# Interface mutations in a minibinder designed against a Deinococcus polyketide cyclase

Target, Deinococcus polyketide cyclase: MWTYEHQAITTATPDALYRLWTNVTTWPEWNTDLQRADLRGAFTTGSHIDMLSAQGTLTLRLTDVQEHHAFTDEVELDGLHVRTTHRLDALPDGRTRITYRMEITGEHADTRGAEIGPAITGDFPDTVAALIRHAER

Starting binder: SEEERREELIREFERLMRKAIKIIAFSKLALEYGSITPEELEHDIDALEELIKEMKEVLKELR

This is the structural model for those sequences.
Amino acid sequence: MWTYEHQAITTATPDALYRLWTNVTTWPEWNTDLQRADLRGAFTTGSHIDMLSAQGTLTLRLTDVQEHHAFTDEVELDGLHVRTTHRLDALPDGRTRITYRMEITGEHADTRGAEIGPAITGDFPDTVAALIRHAER
Amino acid sequence: SEEERREELIREFERLMRKAIKIIAFSKLALEYGSITPEELEHDIDALEELIKEMKEVLKELR
């Protein structure tokens, strides 16, 4: 298993951040690595998100959705299983902690995951920072 | 300032490099797994060529 986690803190509310997450067609506005993103159905467990980027097309499956709090997406990549969890936690001081976590399992995940994982998650700090800037407007 | 402009251009160059790294990593994974087609390889090469063009544009601004 290969894992990576990035956290950041913002004054934006969980509701403001979650609203940006559920508005999937606007993801390219704050995730510039995406050319397009389309939600099939509602933002609920079982729905799919089609993404287009320089790496080509990927279809994510929403496997867990906790309204105003979290969502998890999963995709298969050449024998690897990639799970990404996005969480919002209200802090005692009124701020919000954002967590993006990736877990890679599957064939030779300890080695192949260590090769692909950094390439995928290398953008997490910039993506989260841009999400925060959008939510704090 | 000229310093702030230069730092902005360097960050933009680095962002483009990260995009290229992702394309190469995904292509390598698919080649090793045996799931990639010649058409998919060509698409990856074309995407890298576009990124190289973008990097050249940023380089012009650094000069």

All structures and outcomes described here were predicted computationally, and none was measured.

## Helix 1 and its neighbors on helix 2

The binder mutations R15E/I23V/F26Y likely favored complex formation, according to the prediction. E15 hydrogen-bonded to target T32, which arginine had only grazed, and V23 touched target Q55 as well as A54. Y26 stayed against target Q55, L77 and I120 but left I116, while binder R18 traded its salt bridge to target D123 for one to D33. No single mutation could be credited, and all three entered the baseline, the best design so far.

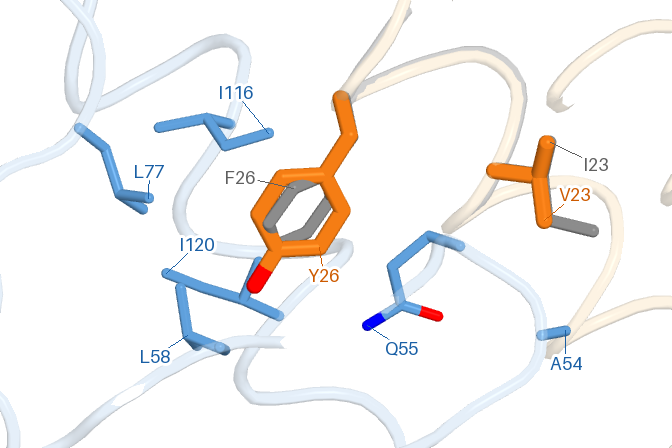
F26Y and I23V beside target A54, Q55, L77 and I120, with old side chains gray, new ones orange and target residues blue. Each close-up shows one of several predicted models, with close polar atoms joined by dashes; the text counts only contacts that most of the models share.

When S35Q/H43V was introduced into the baseline, predicted binding declined. The binder's loop lost its hydrogen bond to target D78, and V43 on helix 2 only brushed target Q55, against which histidine had packed. Binder K22 and V23 also lost packing there, suggesting a looser hold on that target loop.

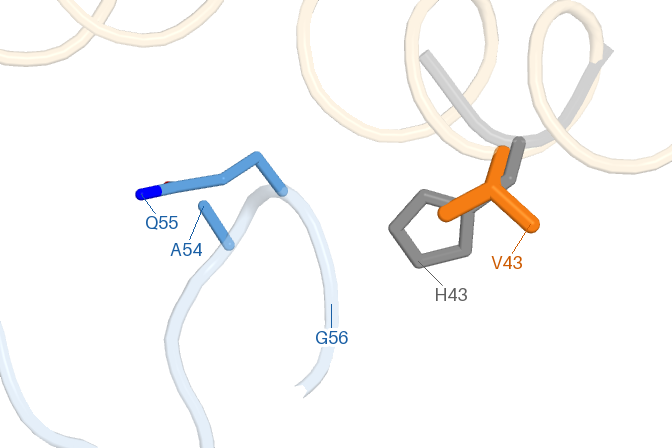
H43V beside target A54, Q55 and G56.

R18Y/A25L/L51Q produced much weaker predicted binding, with no reliable placement of the binder. Tyrosine could not replace the salt bridge from R18 to target D33, and leucine at 25 may have crowded target I116 and A119. Binder L51 had been peripheral, just reaching target A54.

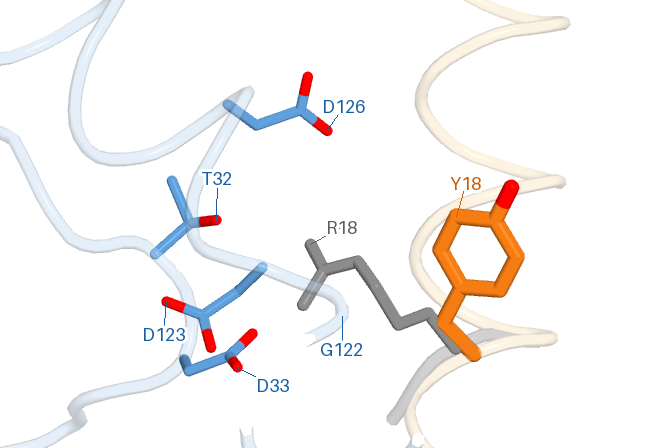
R18Y, overlaid on the baseline pose, near target D33, G122 and D123.

With V23Q/A25V, the complex was expected to form far less readily. Both residues gained contacts: Q23 hydrogen-bonded to target Q55, and V25 packed against target E115, I116 and A119. However, binder K22 lost its salt bridge to target D123, and E15 its bond to target T32. Added bulk at 25 may have displaced helix 1 enough to outweigh the local gains.

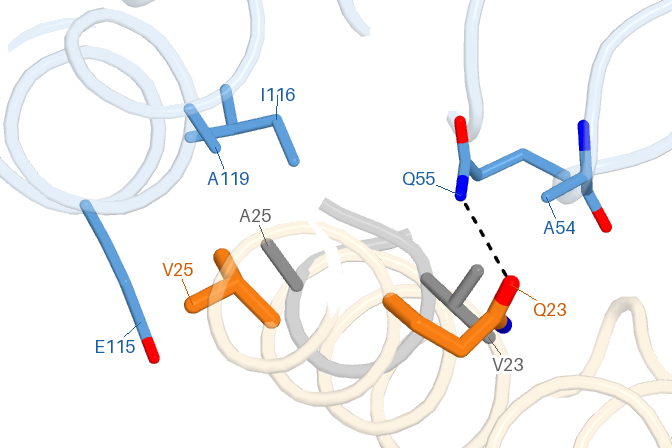
A25V and V23Q near target A54, Q55, E115, I116 and A119.

E15N/V23N was predicted to disfavor complex formation. N15 lost the hydrogen bond to target T32, and N23 only skimmed target A54 and Q55, plausibly because an amide suits the A54 methyl group less than valine does. The salt bridge from binder K22 to target D123 again disappeared.

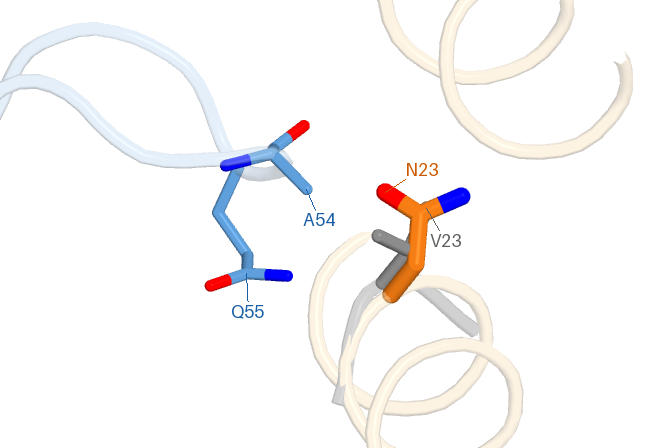
V23N beside target A54 and Q55.

When the baseline received V23T/H43N, modelled binding declined. Threonine, similar to valine in shape, traded packing against target A54 and Q55 for a hydrogen bond to Q55, while N43 made no lasting contact. An added polar bond apparently did not repay the packing lost at the two positions.

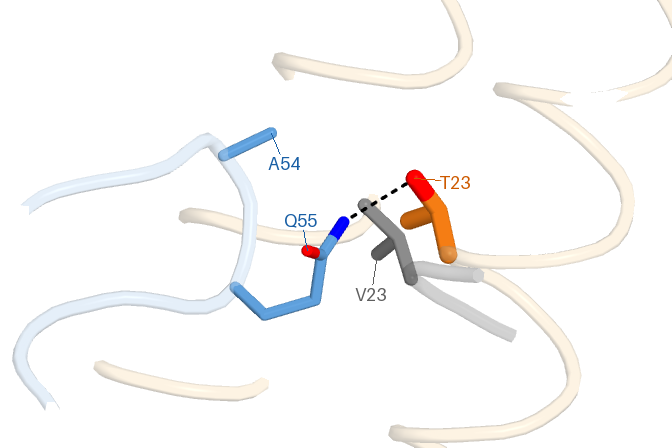
V23T beside target A54 and Q55.

## Helix 1 and the target loop around D78

A25P/Y33E gave much weaker predicted binding and no dependable complex. Proline lacks the backbone NH that a helix needs and may have distorted helix 1. Glutamate replaced a ring that had rested on target D78 and G79, probably setting one negative charge against another.

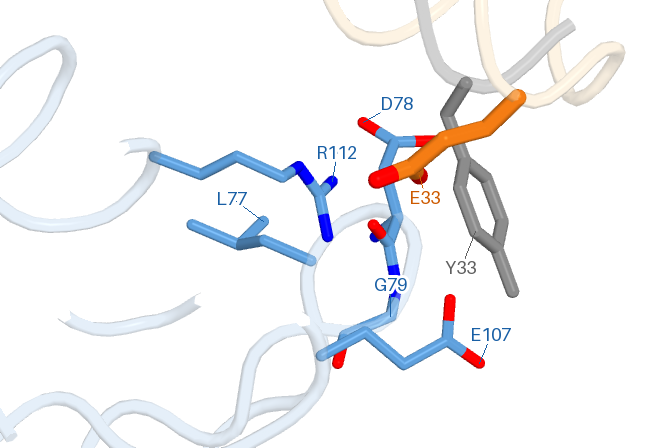
Y33E, overlaid on the baseline pose, near target D78, G79 and R112.

With K19F/V23H/Y33N, the complex was computed to form far less readily, and its geometry was uncertain. The mutations removed the lysine that bonded to the backbone of target T32, the valine against target A54 and the ring over target D78 and G79. Any of these losses could have contributed.

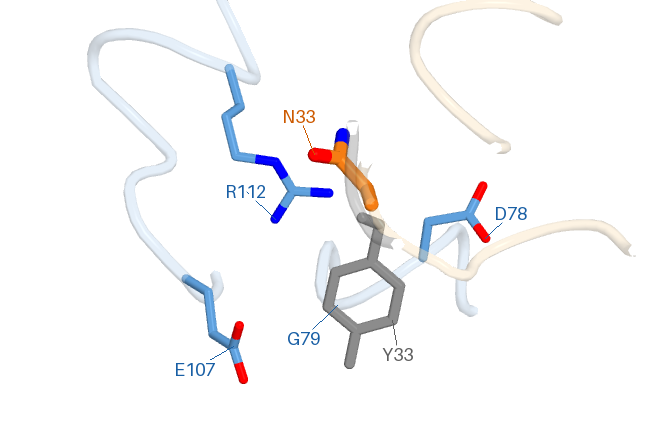
Y33N, overlaid on the baseline pose, near target D78 and G79.

L29Q/L51V was predicted to disfavor complex formation strongly, leaving no trustworthy pose. L29 had sat among target L77, D78, L80 and I116, a largely nonpolar patch where burying an amide should be costly. Since binder L51 hardly met the target, L29Q seemed the likelier cause, although valine could also have destabilized helix 2.

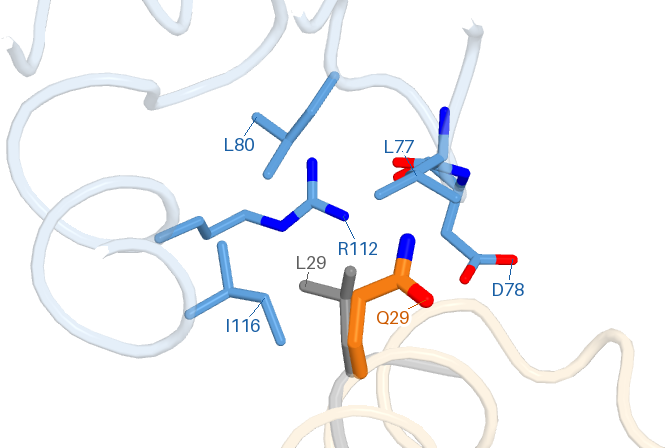
L29Q, overlaid on the baseline pose, near target L77, L80 and I116.

When R18N/A30H/Y33W was introduced, predicted binding fell sharply and the binder could not be placed reliably. Asparagine removed the charge that paired with target D33, while both other mutations added bulk beside target D78. Keeping position 33 aromatic was not sufficient in this combination.

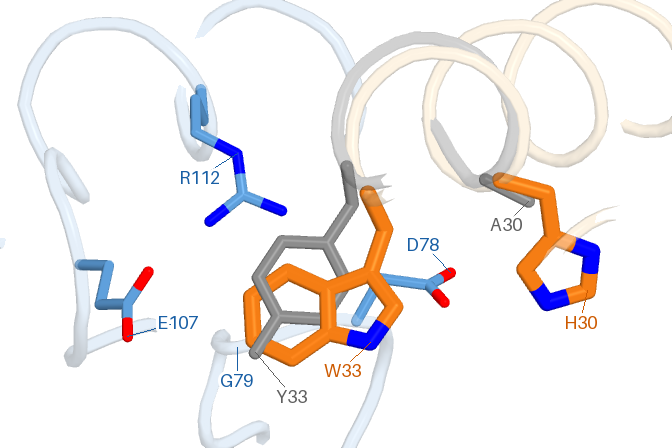
Y33W and A30H, overlaid on the baseline pose, near target D78, G79 and R112.

R18H/Y26I/Y33H produced much weaker modelled binding. H18 lost the salt bridge to target D33, and I26 kept target Q55 and I120 but no longer reached L77, suggesting that a ring spans this surface better. H33 gained a hydrogen bond to the backbone of target D78 but lost contact with neighboring G79.

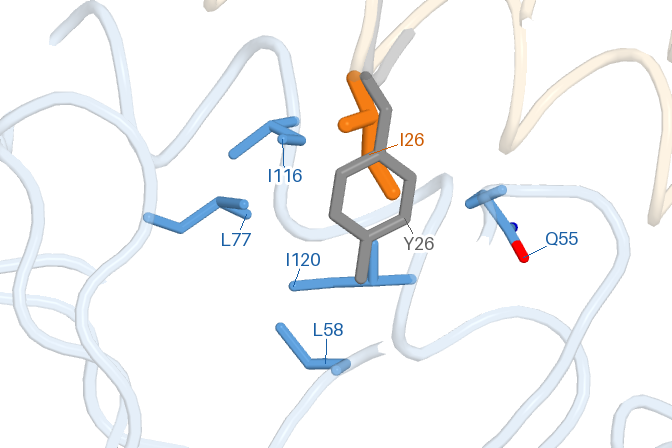
Y26I beside target Q55, L77 and I120.

With S35P/A47R, the complex was expected to form far less readily. R47 gained packing and a backbone hydrogen bond at target A54. Proline, however, had no hydroxyl to offer target D78, and binder Y33 shifted from target D78 and G79 to R112. Binder H43 also left target Q55, so the grip on both target loops appeared to suffer.

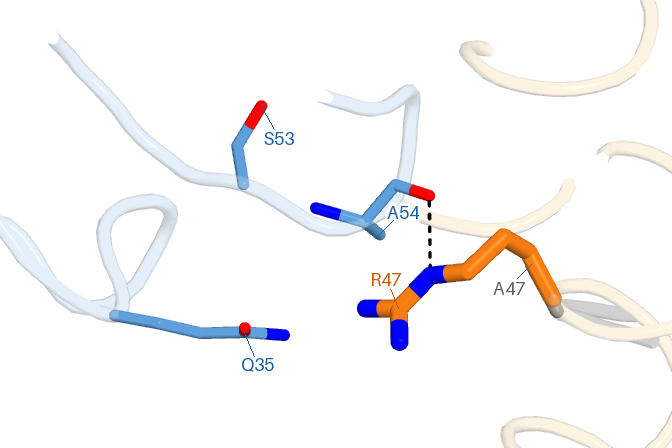
A47R near target Q35, S53 and A54.

K19N/Y26T/A30Y strongly disfavored complex formation in the prediction, which yielded no credible pose. The shorter residues probably gave up the bond from K19 to target T32 and much of the packing of Y26. Tyrosine at 30 may also have been too large beside target D78.

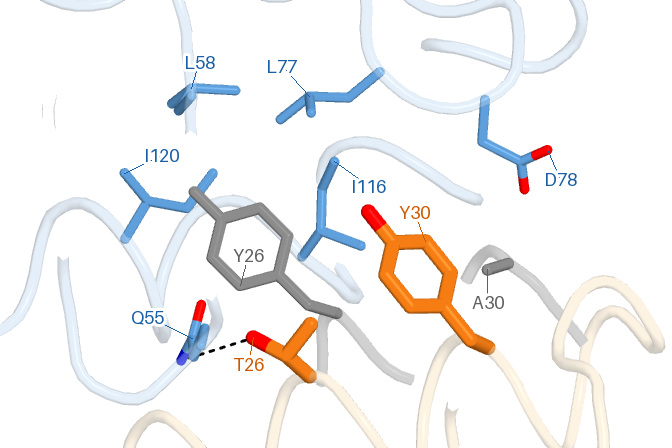
Y26T and A30Y near target Q55, L77, D78 and I120.

## The hydrophobic center and its polar margins

When L29F/D44Q was introduced, predicted binding improved. F29 kept target D78, L80 and I116, gave up L77, and reached R112 and E115 on the target helix. Q44 packed against target Q55 and hydrogen-bonded to its backbone, where the shorter aspartate had scarcely made contact. Binder H43 gained a bond to the backbone of target S53, although E15 lost its bond to target T32. Either mutation could have driven the gain, and both joined the baseline.

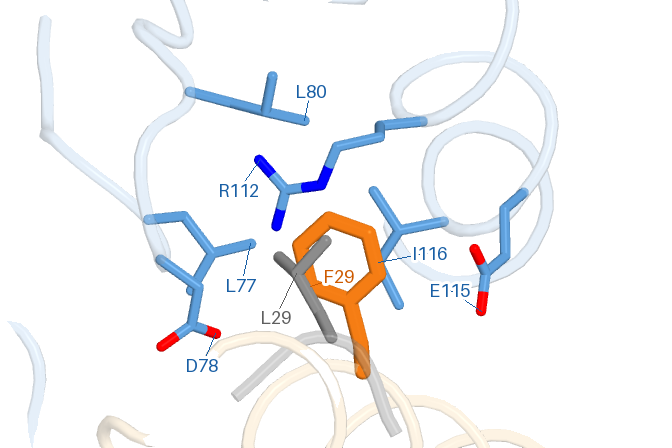
L29F among target L77, D78, L80, R112, E115 and I116.

Y26F/H43Y left predicted binding essentially unaltered. F26 touched the same target residues as tyrosine now did (Q55, L77, I116, A119 and I120), suggesting that the ring mattered more than its hydroxyl. Y43 added a hydrogen bond to target Q35 and packing against target A54 and Q55 without evident benefit. The baseline was retained.

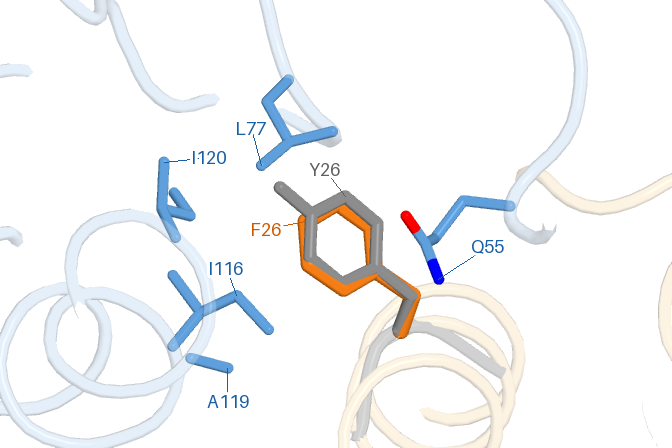
Y26F among target Q55, L77, I116, A119 and I120.

With R18S/V23M/F29A, the complex was computed to form far less readily, and the binder found no well-defined position. Alanine removed the ring that had covered target L80, I116 and their neighbors, and serine could not form the salt bridge to target D33. The effect of the longer methionine beside target A54 could not be separated from these losses.

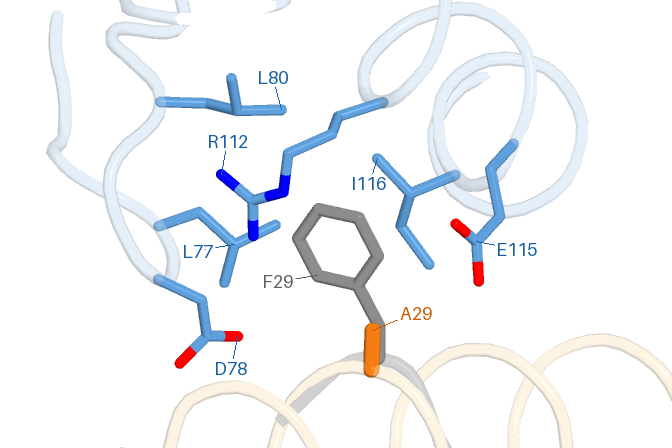
F29A, overlaid on the baseline pose, near target D78, L80, R112 and I116.

Y26F/E32F was predicted to disfavor complex formation strongly. Position 26 kept its contacts, pointing tentatively to E32F. That mutation removed a negative charge near target E115, but the new ring found no stable partner, and binder K28 lost its salt bridge to E115. E32 may have helped orient K28, one helical turn away.

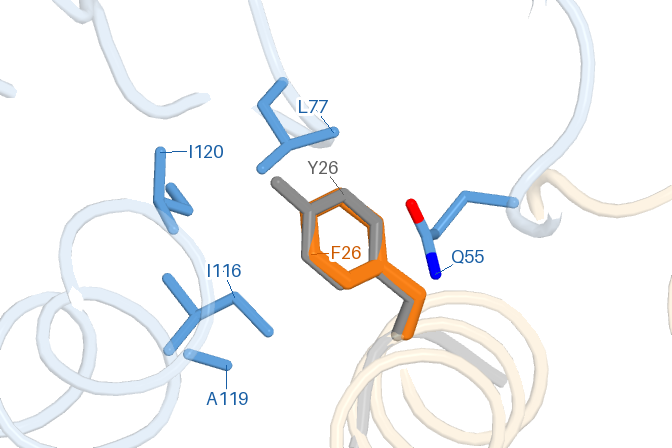
Y26F beside target Q55, L77, I116, A119 and I120.

When R18P/Y26F was introduced, modelled binding declined steeply. F26 again preserved the packing of tyrosine, whereas P18 lost both the salt bridge to target D33 and the packing against target D123. Proline may also have bent helix 1. Binder E15 no longer lay close to the like charges of target D33 and D126, but any relief was evidently insufficient.

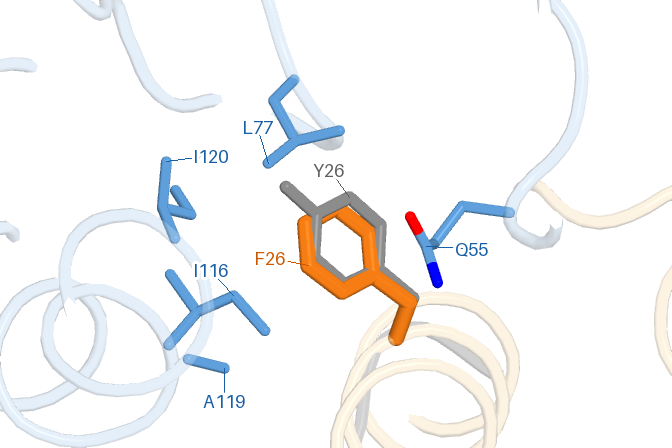
Y26F near target Q55, L77, I116, A119 and I120.

## The interface as a whole

The best design carried R15E/I23V/F26Y/L29F/D44Q and was predicted to bind far better than the starting binder, through a confidently modelled interface.

Final binder: SEEERREELIREFEELMRKAIKVIAYSKFALEYGSITPEELEHQIDALEELIKEMKEVLKELR

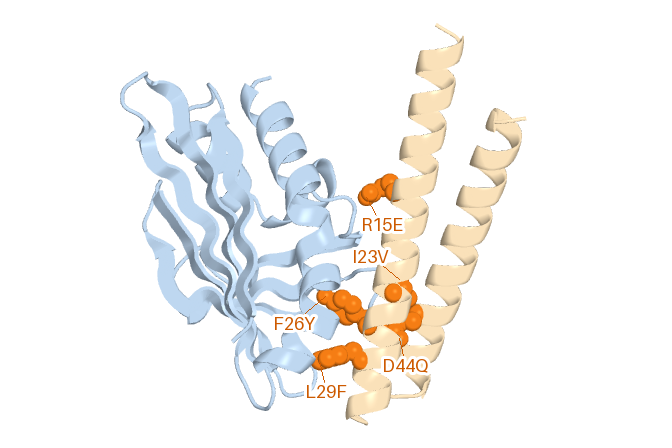
The final complex, with the target pale blue, the binder pale orange and the side chains that differ from the start as orange spheres.

The predictions favored a binder that covers the target's nonpolar patch (L77, L80, I116 and I120) with rings from helix 1: tyrosine or possibly phenylalanine at 26, and phenylalanine at 29. Around this center they favored positive charges, with binder R18 and K22 facing target D33 and D123, K28 paired with target E115, and K19 bonded to target T32. The target loop at D78 was best held by binder Y33 and S35. The target segment from S53 to G56 suited a compact nonpolar residue at binder position 23, along with side chains at 43 and 44 able to hydrogen-bond to its backbone.

The predictions disfavored variants with proline in helix 1 or the following loop, residues larger than alanine at 25 or 30, polar residues at 23 or 29, a nonaromatic residue at 26, or replacement of binder R18, E32 or Y33. New contacts did not generally compensate for the loss of established ones. Because every variant combined mutations, these preferences at individual positions remain inferences.